Researcher: The target is calpastatin from Prevotellaceae, possibly a single domain of it: MNENEYNLQRFVDAQETEYATALSEIRSGGKRSHWIWYIFPQQKGLGHSYNSEYYGLDGTGEARAYLAHPLLGARLREISAALLKHKGRTTIRRLMGSQIDVLKLRTCMQLFDSISPGDIFAEVLDAFFNAKEE

The starting binder is an antibody Fv: VH: QVQLQQSGPELVRPGVSVKISCKGSGHTFTKYPMHWVRQSHVKSLEWIGVISSDASWTNYNQRFKGKATMTVDKSSSTAYLELARLTSEDSAIYYCSRTAGKLSKYLAYWGQGTTLTVSS VL: DIMLTQSPLSLPVSLGDQASISCRSSQGSSEDDEDITVEWYLQKPGQSPKLLIYKTSNRASGVPDRFSGSGSGTDFILKISRVEAEDLGVYYCFQSLVLPLTFGGGTKLEIK

Here is the predicted structure of the unmutated complex.
Amino acid sequence: MNENEYNLQRFVDAQETEYATALSEIRSGGKRSHWIWYIFPQQKGLGHSYNSEYYGLDGTGEARAYLAHPLLGARLREISAALLKHKGRTTIRRLMGSQIDVLKLRTCMQLFDSISPGDIFAEVLDAFFNAKEE
Amino acid sequence: QVQLQQSGPELVRPGVSVKISCKGSGHTFTKYPMHWVRQSHVKSLEWIGVISSDASWTNYNQRFKGKATMTVDKSSSTAYLELARLTSEDSAIYYCSRTAGKLSKYLAYWGQGTTLTVSS
Amino acid sequence: DIMLTQSPLSLPVSLGDQASISCRSSQGSSEDDEDITVEWYLQKPGQSPKLLIYKTSNRASGVPDRFSGSGSGTDFILKISRVEAEDLGVYYCFQSLVLPLTFGGGTKLEIK
């Protein structure tokens, strides 16, 4: 699938102002405003909010296109790395600010891990969501 | 300045279809979804649905599924609302409307309205 | 669906009066725990709706400061501090957070 077969521009447009806000909030200790849909996208689901419907990804095909996009993919990896800098210092619940957003982050990381295994998304899942192995 | 120019009034017989147009100017058409709203004497303002500027996403109020079809033509910066199998209950004023900004969800710019009269 | 219930349905006033219009939402937040906000529109006869207030309390560009909006949870109010003739018409509240988008039933502001 070409990345241009999806309306990825909706994310580019939203992130024009919201990405800097999201990155700054994560770096400074946690989410304080509403940006989850634009920054950690999920597949389209059962939600009825405007944002969850409009910014929901159309399956793994759109997720691949999103990750392949030079701006969107780079940003997703950058903010995921910013989360990882808090490993062992605070909880994901405190970083994300609500249980709903913790679940949305998990779903986002699971989706991108499924299409890019061994990438930073697996590291986020391991650091914050998975029981440790020994 | 943002302007939304709608096609003129329609007087039609029951059972036919009609297609209303809404041409946008003064903005980058491809950056903003288009909303459609109807206004009748009985039900006042009702949201019909929204279509993305490339038609890749639509969401219809369930009350209008099967009745309304939204389309867009990016090259002419025009959105369309088609209403099928018309009855007198479809007589109303139909508006196109656009949000204030890219992240805004509230409707700030409105077309002049298109009056549809379906004869009894 | 979120129902928006306006009251009163008709509000007769004298010019110069203060007016208050109420809008009650059937729920106070979305499934994403985002608080419901409302917009307020004025529609004059023969015209399209015109945005007055967005996100409950913010005046749209060019709207006089005699208009103010407030509210939280499920209860929202539009106030007009000194009604002028140009303020007459039908006022609608609106929410755009949850699909389908919904309007209140309207409040007609008219001279008594």

With residues numbered sequentially along each chain, where does it sit?

Modeller: Every structure and binding outcome here is a computed prediction, not an experimental measurement. The light chain follows the target's Gly47 to Tyr50 stretch, where light Leu97 and Leu99 make backbone hydrogen bonds. Light Asp32 forms a salt bridge with target Lys104. Heavy Pro33 and Trp57 rest against target Tyr54, while the third heavy loop reaches the target's helical Asp13 to Glu18 region.

Researcher: What do heavy W57F and light L99Y do?

Modeller: The design is predicted to bind much more weakly than the start, which remains the running best. Heavy Trp57 originally covers target Glu53 and Tyr54, and light Leu99 meets target Ser49, Tyr50 and Glu53. The mutant has no reliable placement, so its contacts cannot show which mutation does the damage.

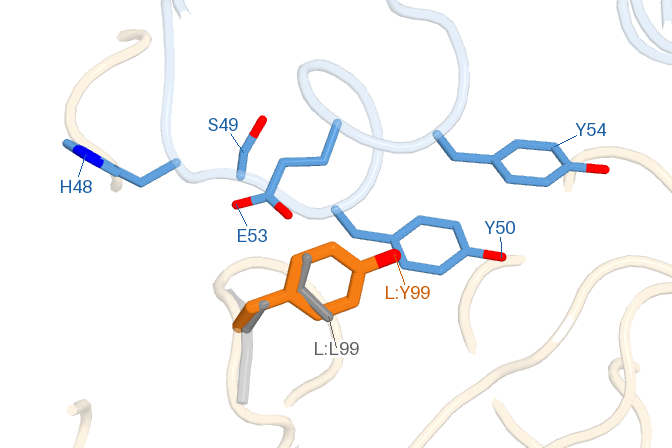
Light L99Y beside target His48, Ser49, Tyr50, Glu53 and Tyr54, with the old side chain gray, the new one orange and target residues blue. Only one of the repeated predictions is pictured each time, with dashes for its possible hydrogen bonds; the text follows the consensus of the predictions, so the two can differ.

Researcher: What about heavy A108E?

Modeller: Predicted binding is essentially unchanged. Neither side chain at this third-loop position keeps in contact with the target, so the added charge apparently finds no partner. The mutation is not kept.

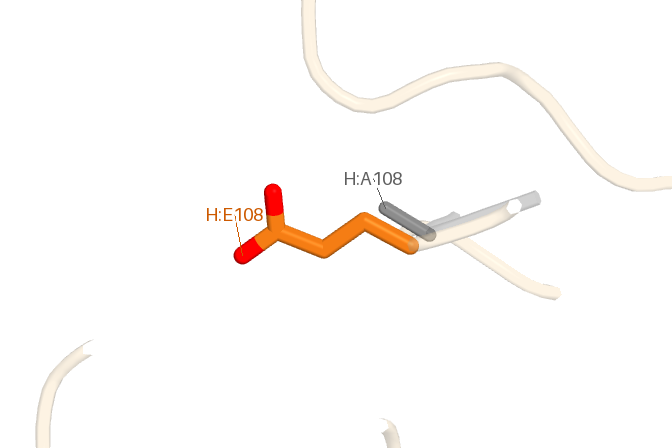
Heavy A108E, with no target residue near enough to draw.

Researcher: And light E34F with light L101I?

Modeller: Together they are predicted to bind far more weakly, and both are dropped. In the start, light Glu34 lies against target His34, and light Leu101 grazes target Tyr50. One mutation trades an acid for an aromatic ring and the other moves a branch nearer the backbone, but without a dependable modelled complex the cause stays open.

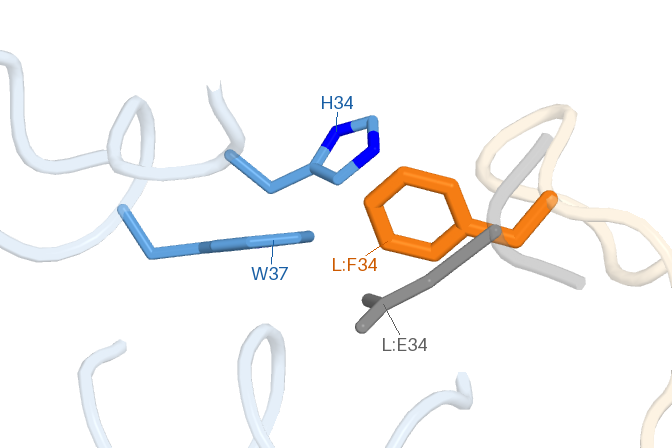
Light E34F near target His34 and Trp37.

Researcher: How do heavy D54S and heavy L103R fare?

Modeller: This design is predicted to bind about as tightly as the start, which stays the running best. Heavy Leu103 nestles against target Ala14, Glu18 and Tyr38. Arginine keeps the first two contacts, adds a salt bridge to that glutamate and hydrogen-bonds to target Thr17 and Tyr38. Meanwhile, heavy Ser54 only brushes target Asn7, which the aspartate rests against. The effects may cancel, or the new polar bonds may merely repay the cost of shedding water.

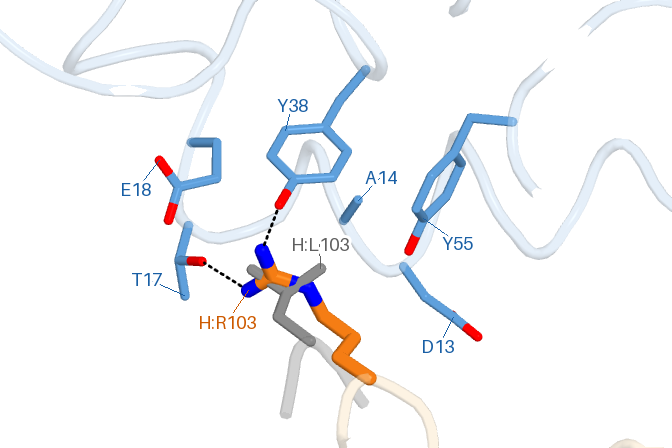
Heavy L103R among target Asp13, Ala14, Thr17, Glu18, Tyr38 and Tyr55.

Researcher: What happens with heavy H35V and light L101W?

Modeller: The pair is predicted to bind more weakly and is set aside. Both original residues lightly touch target Tyr50. The tryptophan makes fuller contact with it, while the valine has no lasting contact. Losing the histidine may outweigh the added packing, or the bulky indole may fit awkwardly.

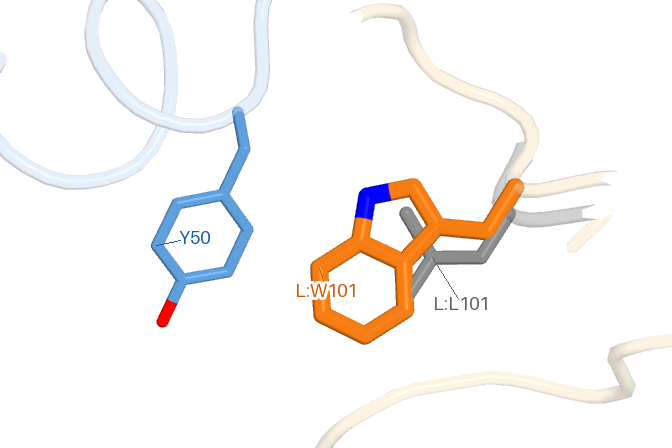
Light L101W next to target Tyr50.

Researcher: And heavy S56T with light L99V?

Modeller: It is predicted to bind more weakly, so the start stands. Heavy position 56 skims target Asn7 with either side chain. Light Val99 still meets target Tyr50, but loses leucine's contacts with target Ser49 and Glu53 and the backbone hydrogen bond to target His48. Heavy Trp57 gains a hydrogen bond to the backbone of target Glu53, apparently too little to compensate.

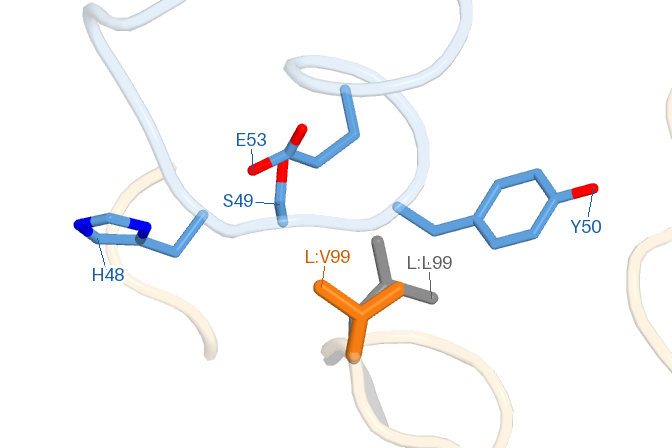
Light L99V with target His48, Ser49, Tyr50 and Glu53.

Researcher: What if light L99V comes with light V98T?

Modeller: That design is also predicted to bind more weakly and is not kept. Light Thr98 settles against target His48, which Val98 only grazes. Light Val99 retains the backbone bond this time and touches target His48 and Tyr50, and heavy Trp57 again gains its hydrogen bond. In both valine designs, light position 99 loses target Ser49 and Glu53, suggesting that valine is too short.

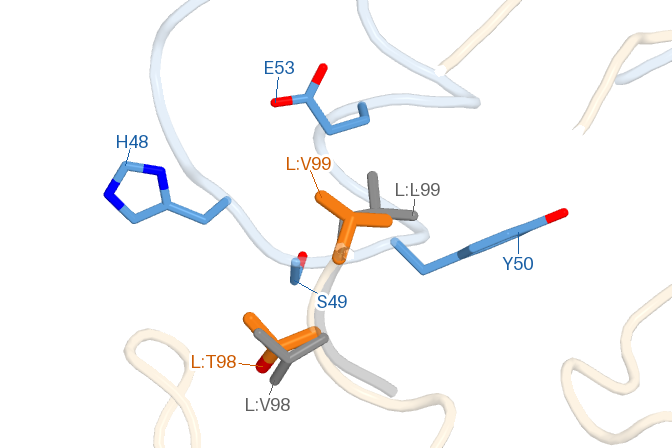
Light L99V and V98T beside target His48, Ser49, Tyr50 and Glu53.

Researcher: What does light D33L do alone?

Modeller: Predicted binding stays about level, and the aspartate is retained. Leucine in this first light loop turns a glancing contact with target Ile100 into real packing. Two hydrophobic side chains suit each other, but this contact seems to bring no net benefit.

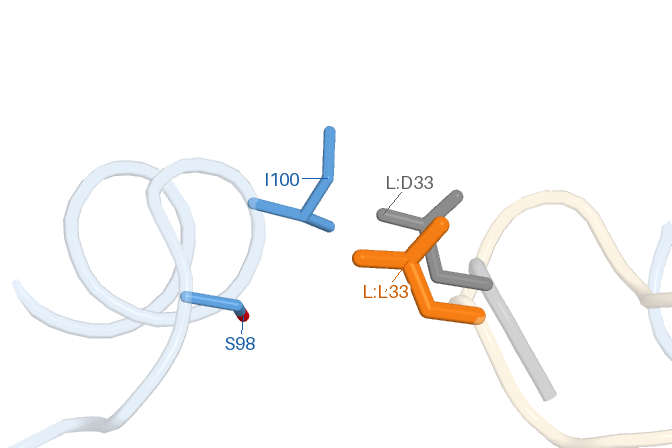
Light D33L near target Ser98 and Ile100.

Researcher: And light V98T with light L99T?

Modeller: This one is predicted to bind much more weakly than the start and is discarded. No trustworthy pose shows what becomes of the contacts along target His48 to Glu53. However, it differs from the V98T and L99V design only at light position 99 and fares worse. Threonine resembles valine with a hydroxyl replacing a methyl, so polarity there is probably unwelcome.

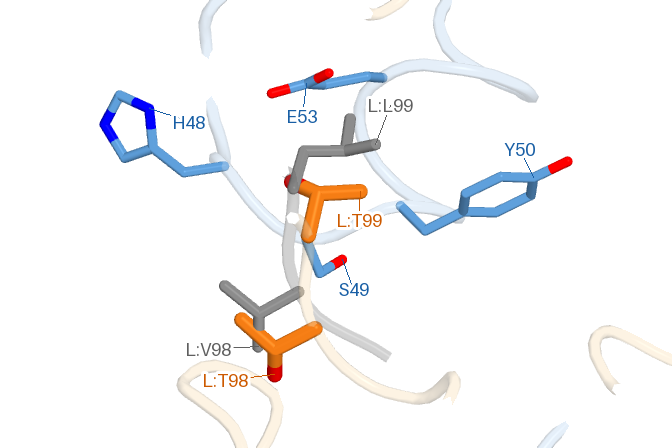
Light L99T and V98T beside target His48, Ser49, Tyr50 and Glu53.

Researcher: How about heavy P33W?

Modeller: The mutant is predicted to bind far more weakly, leaving the start as the running best. Proline in this first heavy loop sits against target Tyr54. With tryptophan the complex cannot be placed with confidence, perhaps because the double ring is too large for the space.

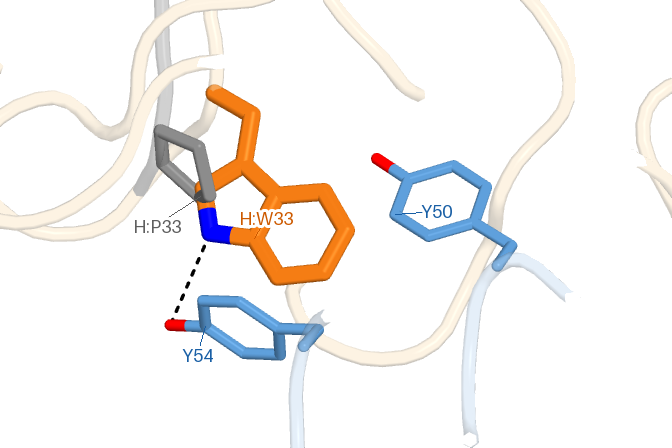
Heavy P33W with target Tyr50 and Tyr54.

Researcher: What about heavy P33H with light S30D?

Modeller: The design is predicted to bind more tightly and becomes the running best. Heavy His33 keeps the contact with target Tyr54, and both touches and hydrogen-bonds to target Tyr50. Light Asp30 brushes target Ser49, where serine has no regular contact. Elsewhere, heavy His35 gains a hydrogen bond to target Tyr50, and heavy Ser56 gains packing and a hydrogen bond with target Asn7, while heavy Lys102 stops resting on target Asp13. A compact polar ring plausibly suits the two tyrosines better than tryptophan does, although the credit belongs to the pair of mutations.

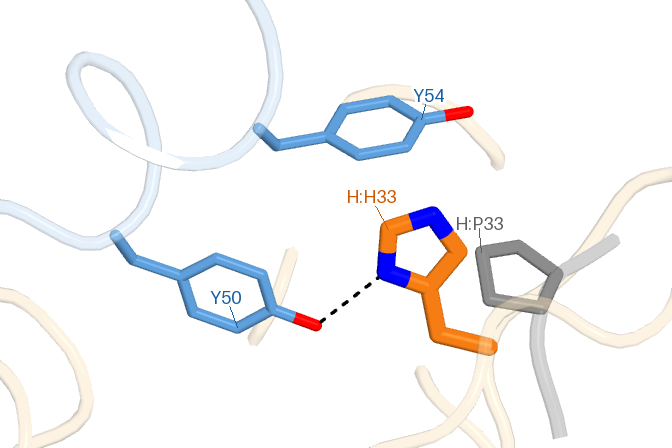
Heavy P33H with target Tyr50 and Tyr54.

Researcher: On that background, what do light S29Y and light L99F do?

Modeller: They yield a design predicted to bind more tightly, and both carry forward. Light position 29 has no consistent target contact before or after. Light Phe99 preserves the backbone bond to target His48 and the packing against target Tyr50 and Glu53, while giving up target Ser49. A large nonpolar ring may fit the tyrosine better than leucine does, but its effect is not isolated.

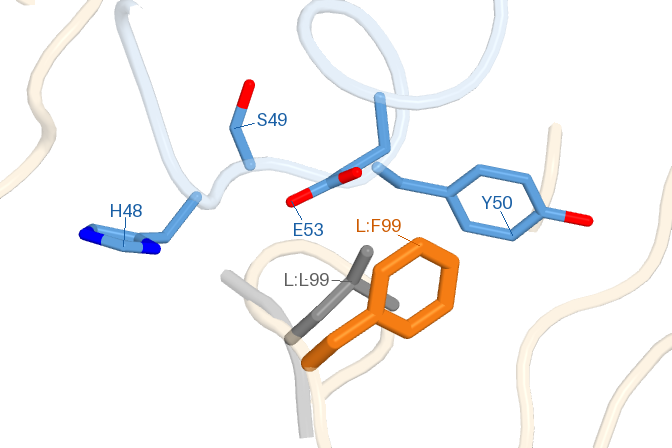
Light L99F beside target His48, Ser49, Tyr50 and Glu53.

Researcher: And heavy S53L?

Modeller: It is predicted to bind more tightly, making it the new running best. Neither serine nor leucine here holds a target contact, so the contacts do not explain the gain. Leucine might steady the second heavy loop, which carries heavy Asp54, Ser56 and Trp57 to the target.

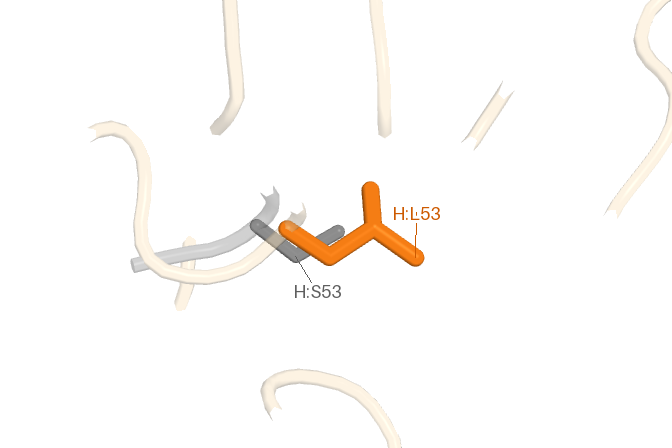
Heavy S53L, with no target residue close enough to show.

Researcher: What does light D30E change?

Modeller: Binding is predicted to be much the same, so light Asp30 stays. In the running best it now skims target Ile100, as does the longer glutamate. Neighbouring light Glu31 gains a hydrogen bond to target Ser52, without evident benefit.

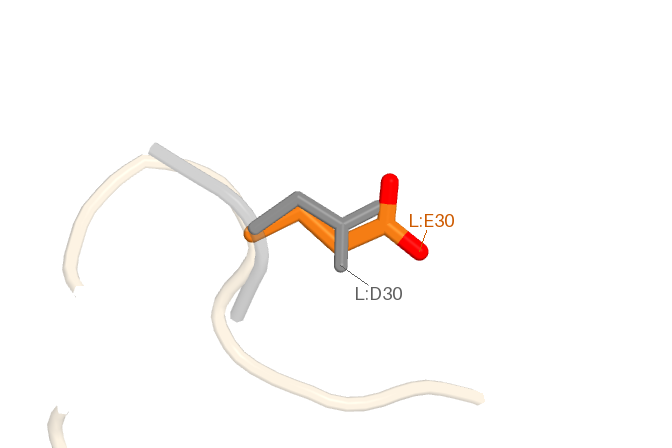
Light D30E, with no target residue within drawing range.

Researcher: How do light F99Y and light L101I fare?

Modeller: The design is predicted to bind much more weakly, and neither mutation is kept. Light Phe99 and Leu101 both lie against target Tyr50 in the running best, and the mutant has no reliable pose. An added hydroxyl at light position 99 may be costly, as with threonine. Yet tyrosine there and isoleucine at light position 101 each appear in another sharply poorer design, never alone, so either could be responsible.

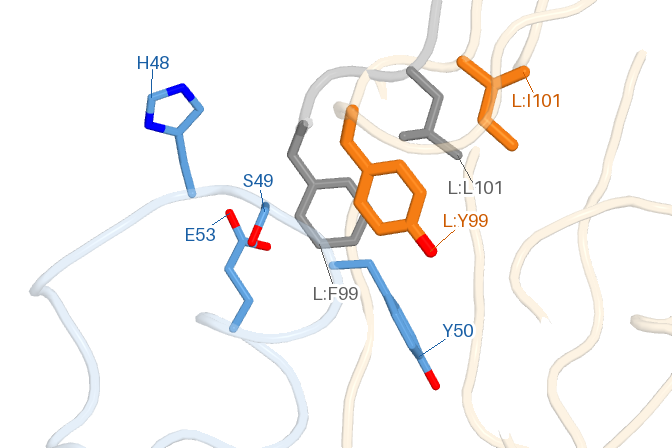
Light F99Y and L101I near target His48, Ser49, Tyr50 and Glu53.

Researcher: What about heavy K31Y with light D33I?

Modeller: Predicted binding is about equal, and the running best stands. Heavy Lys31 has packing and a salt bridge with target Asp13, both lost with tyrosine, though heavy Lys102 gains a hydrogen bond to that residue's backbone. Light position 33 leaves target Ser98 and grazes target Trp37 and Ser49. Light Glu31 releases target Gly47 and His48, while light Asp32 takes over the glycine contact and the bond to the histidine backbone. These exchanges may offset the losses.

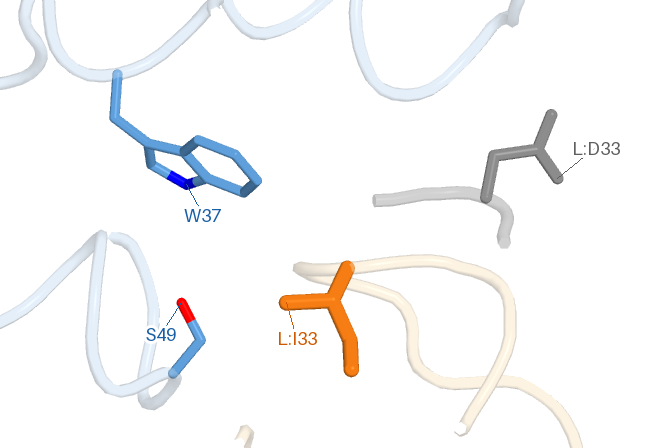
Light D33I near target Trp37 and Ser49, with the old binder laid onto the new pose.

Researcher: Which design is best overall?

Modeller: The one with heavy P33H and S53L plus light S29Y, S30D and L99F, which is predicted to bind far more tightly than the start, with a confidently modelled interface: VH: QVQLQQSGPELVRPGVSVKISCKGSGHTFTKYHMHWVRQSHVKSLEWIGVISLDASWTNYNQRFKGKATMTVDKSSSTAYLELARLTSEDSAIYYCSRTAGKLSKYLAYWGQGTTLTVSS VL: DIMLTQSPLSLPVSLGDQASISCRSSQGYDEDDEDITVEWYLQKPGQSPKLLIYKTSNRASGVPDRFSGSGSGTDFILKISRVEAEDLGVYYCFQSLVFPLTFGGGTKLEIK

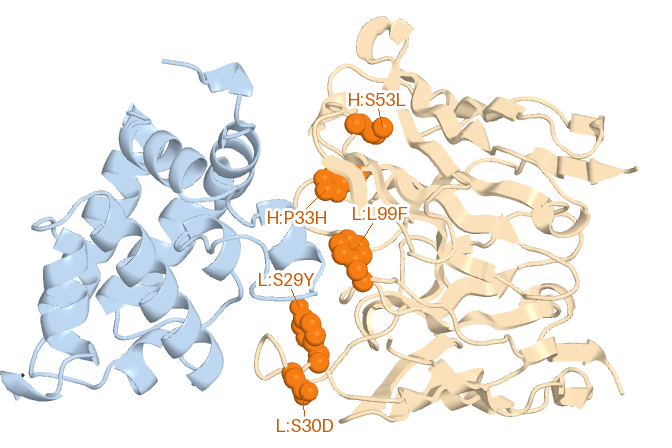
The whole final complex, with the target pale blue, the binder pale orange and side chains that differ from the start as orange spheres.

Researcher: What does this target want from a binder?

Modeller: The predictions favor surrounding target Tyr50. Heavy His33 and His35 supply hydrogen bonds, heavy Trp57 and Lys105 and light Phe99 and Leu101 supply packing, and the backbones of light Leu97 and Phe99 pair with the target's. Around this core, acidic light Glu31 and Asp32 engage the target's His48 loop and Lys104. Basic heavy Lys31 and Lys102 meet target Asp13 and Glu16, small polar heavy Asp54 and Ser56 hold target Asn7, and heavy Leu103 covers target Ala14 and Tyr38.

They also favor a sizeable nonpolar side chain at light position 99, a compact polar ring at heavy position 33, and leucine at heavy position 53, the only gain isolated to one mutation. They argue against tryptophan at heavy position 33 and short or hydroxyl-bearing residues at light position 99. Replacing heavy His35 or Trp57, or light Glu34 or Leu101, looks risky, though that evidence comes only from paired mutations. Extra contacts away from the core do not by themselves ensure tighter predicted binding.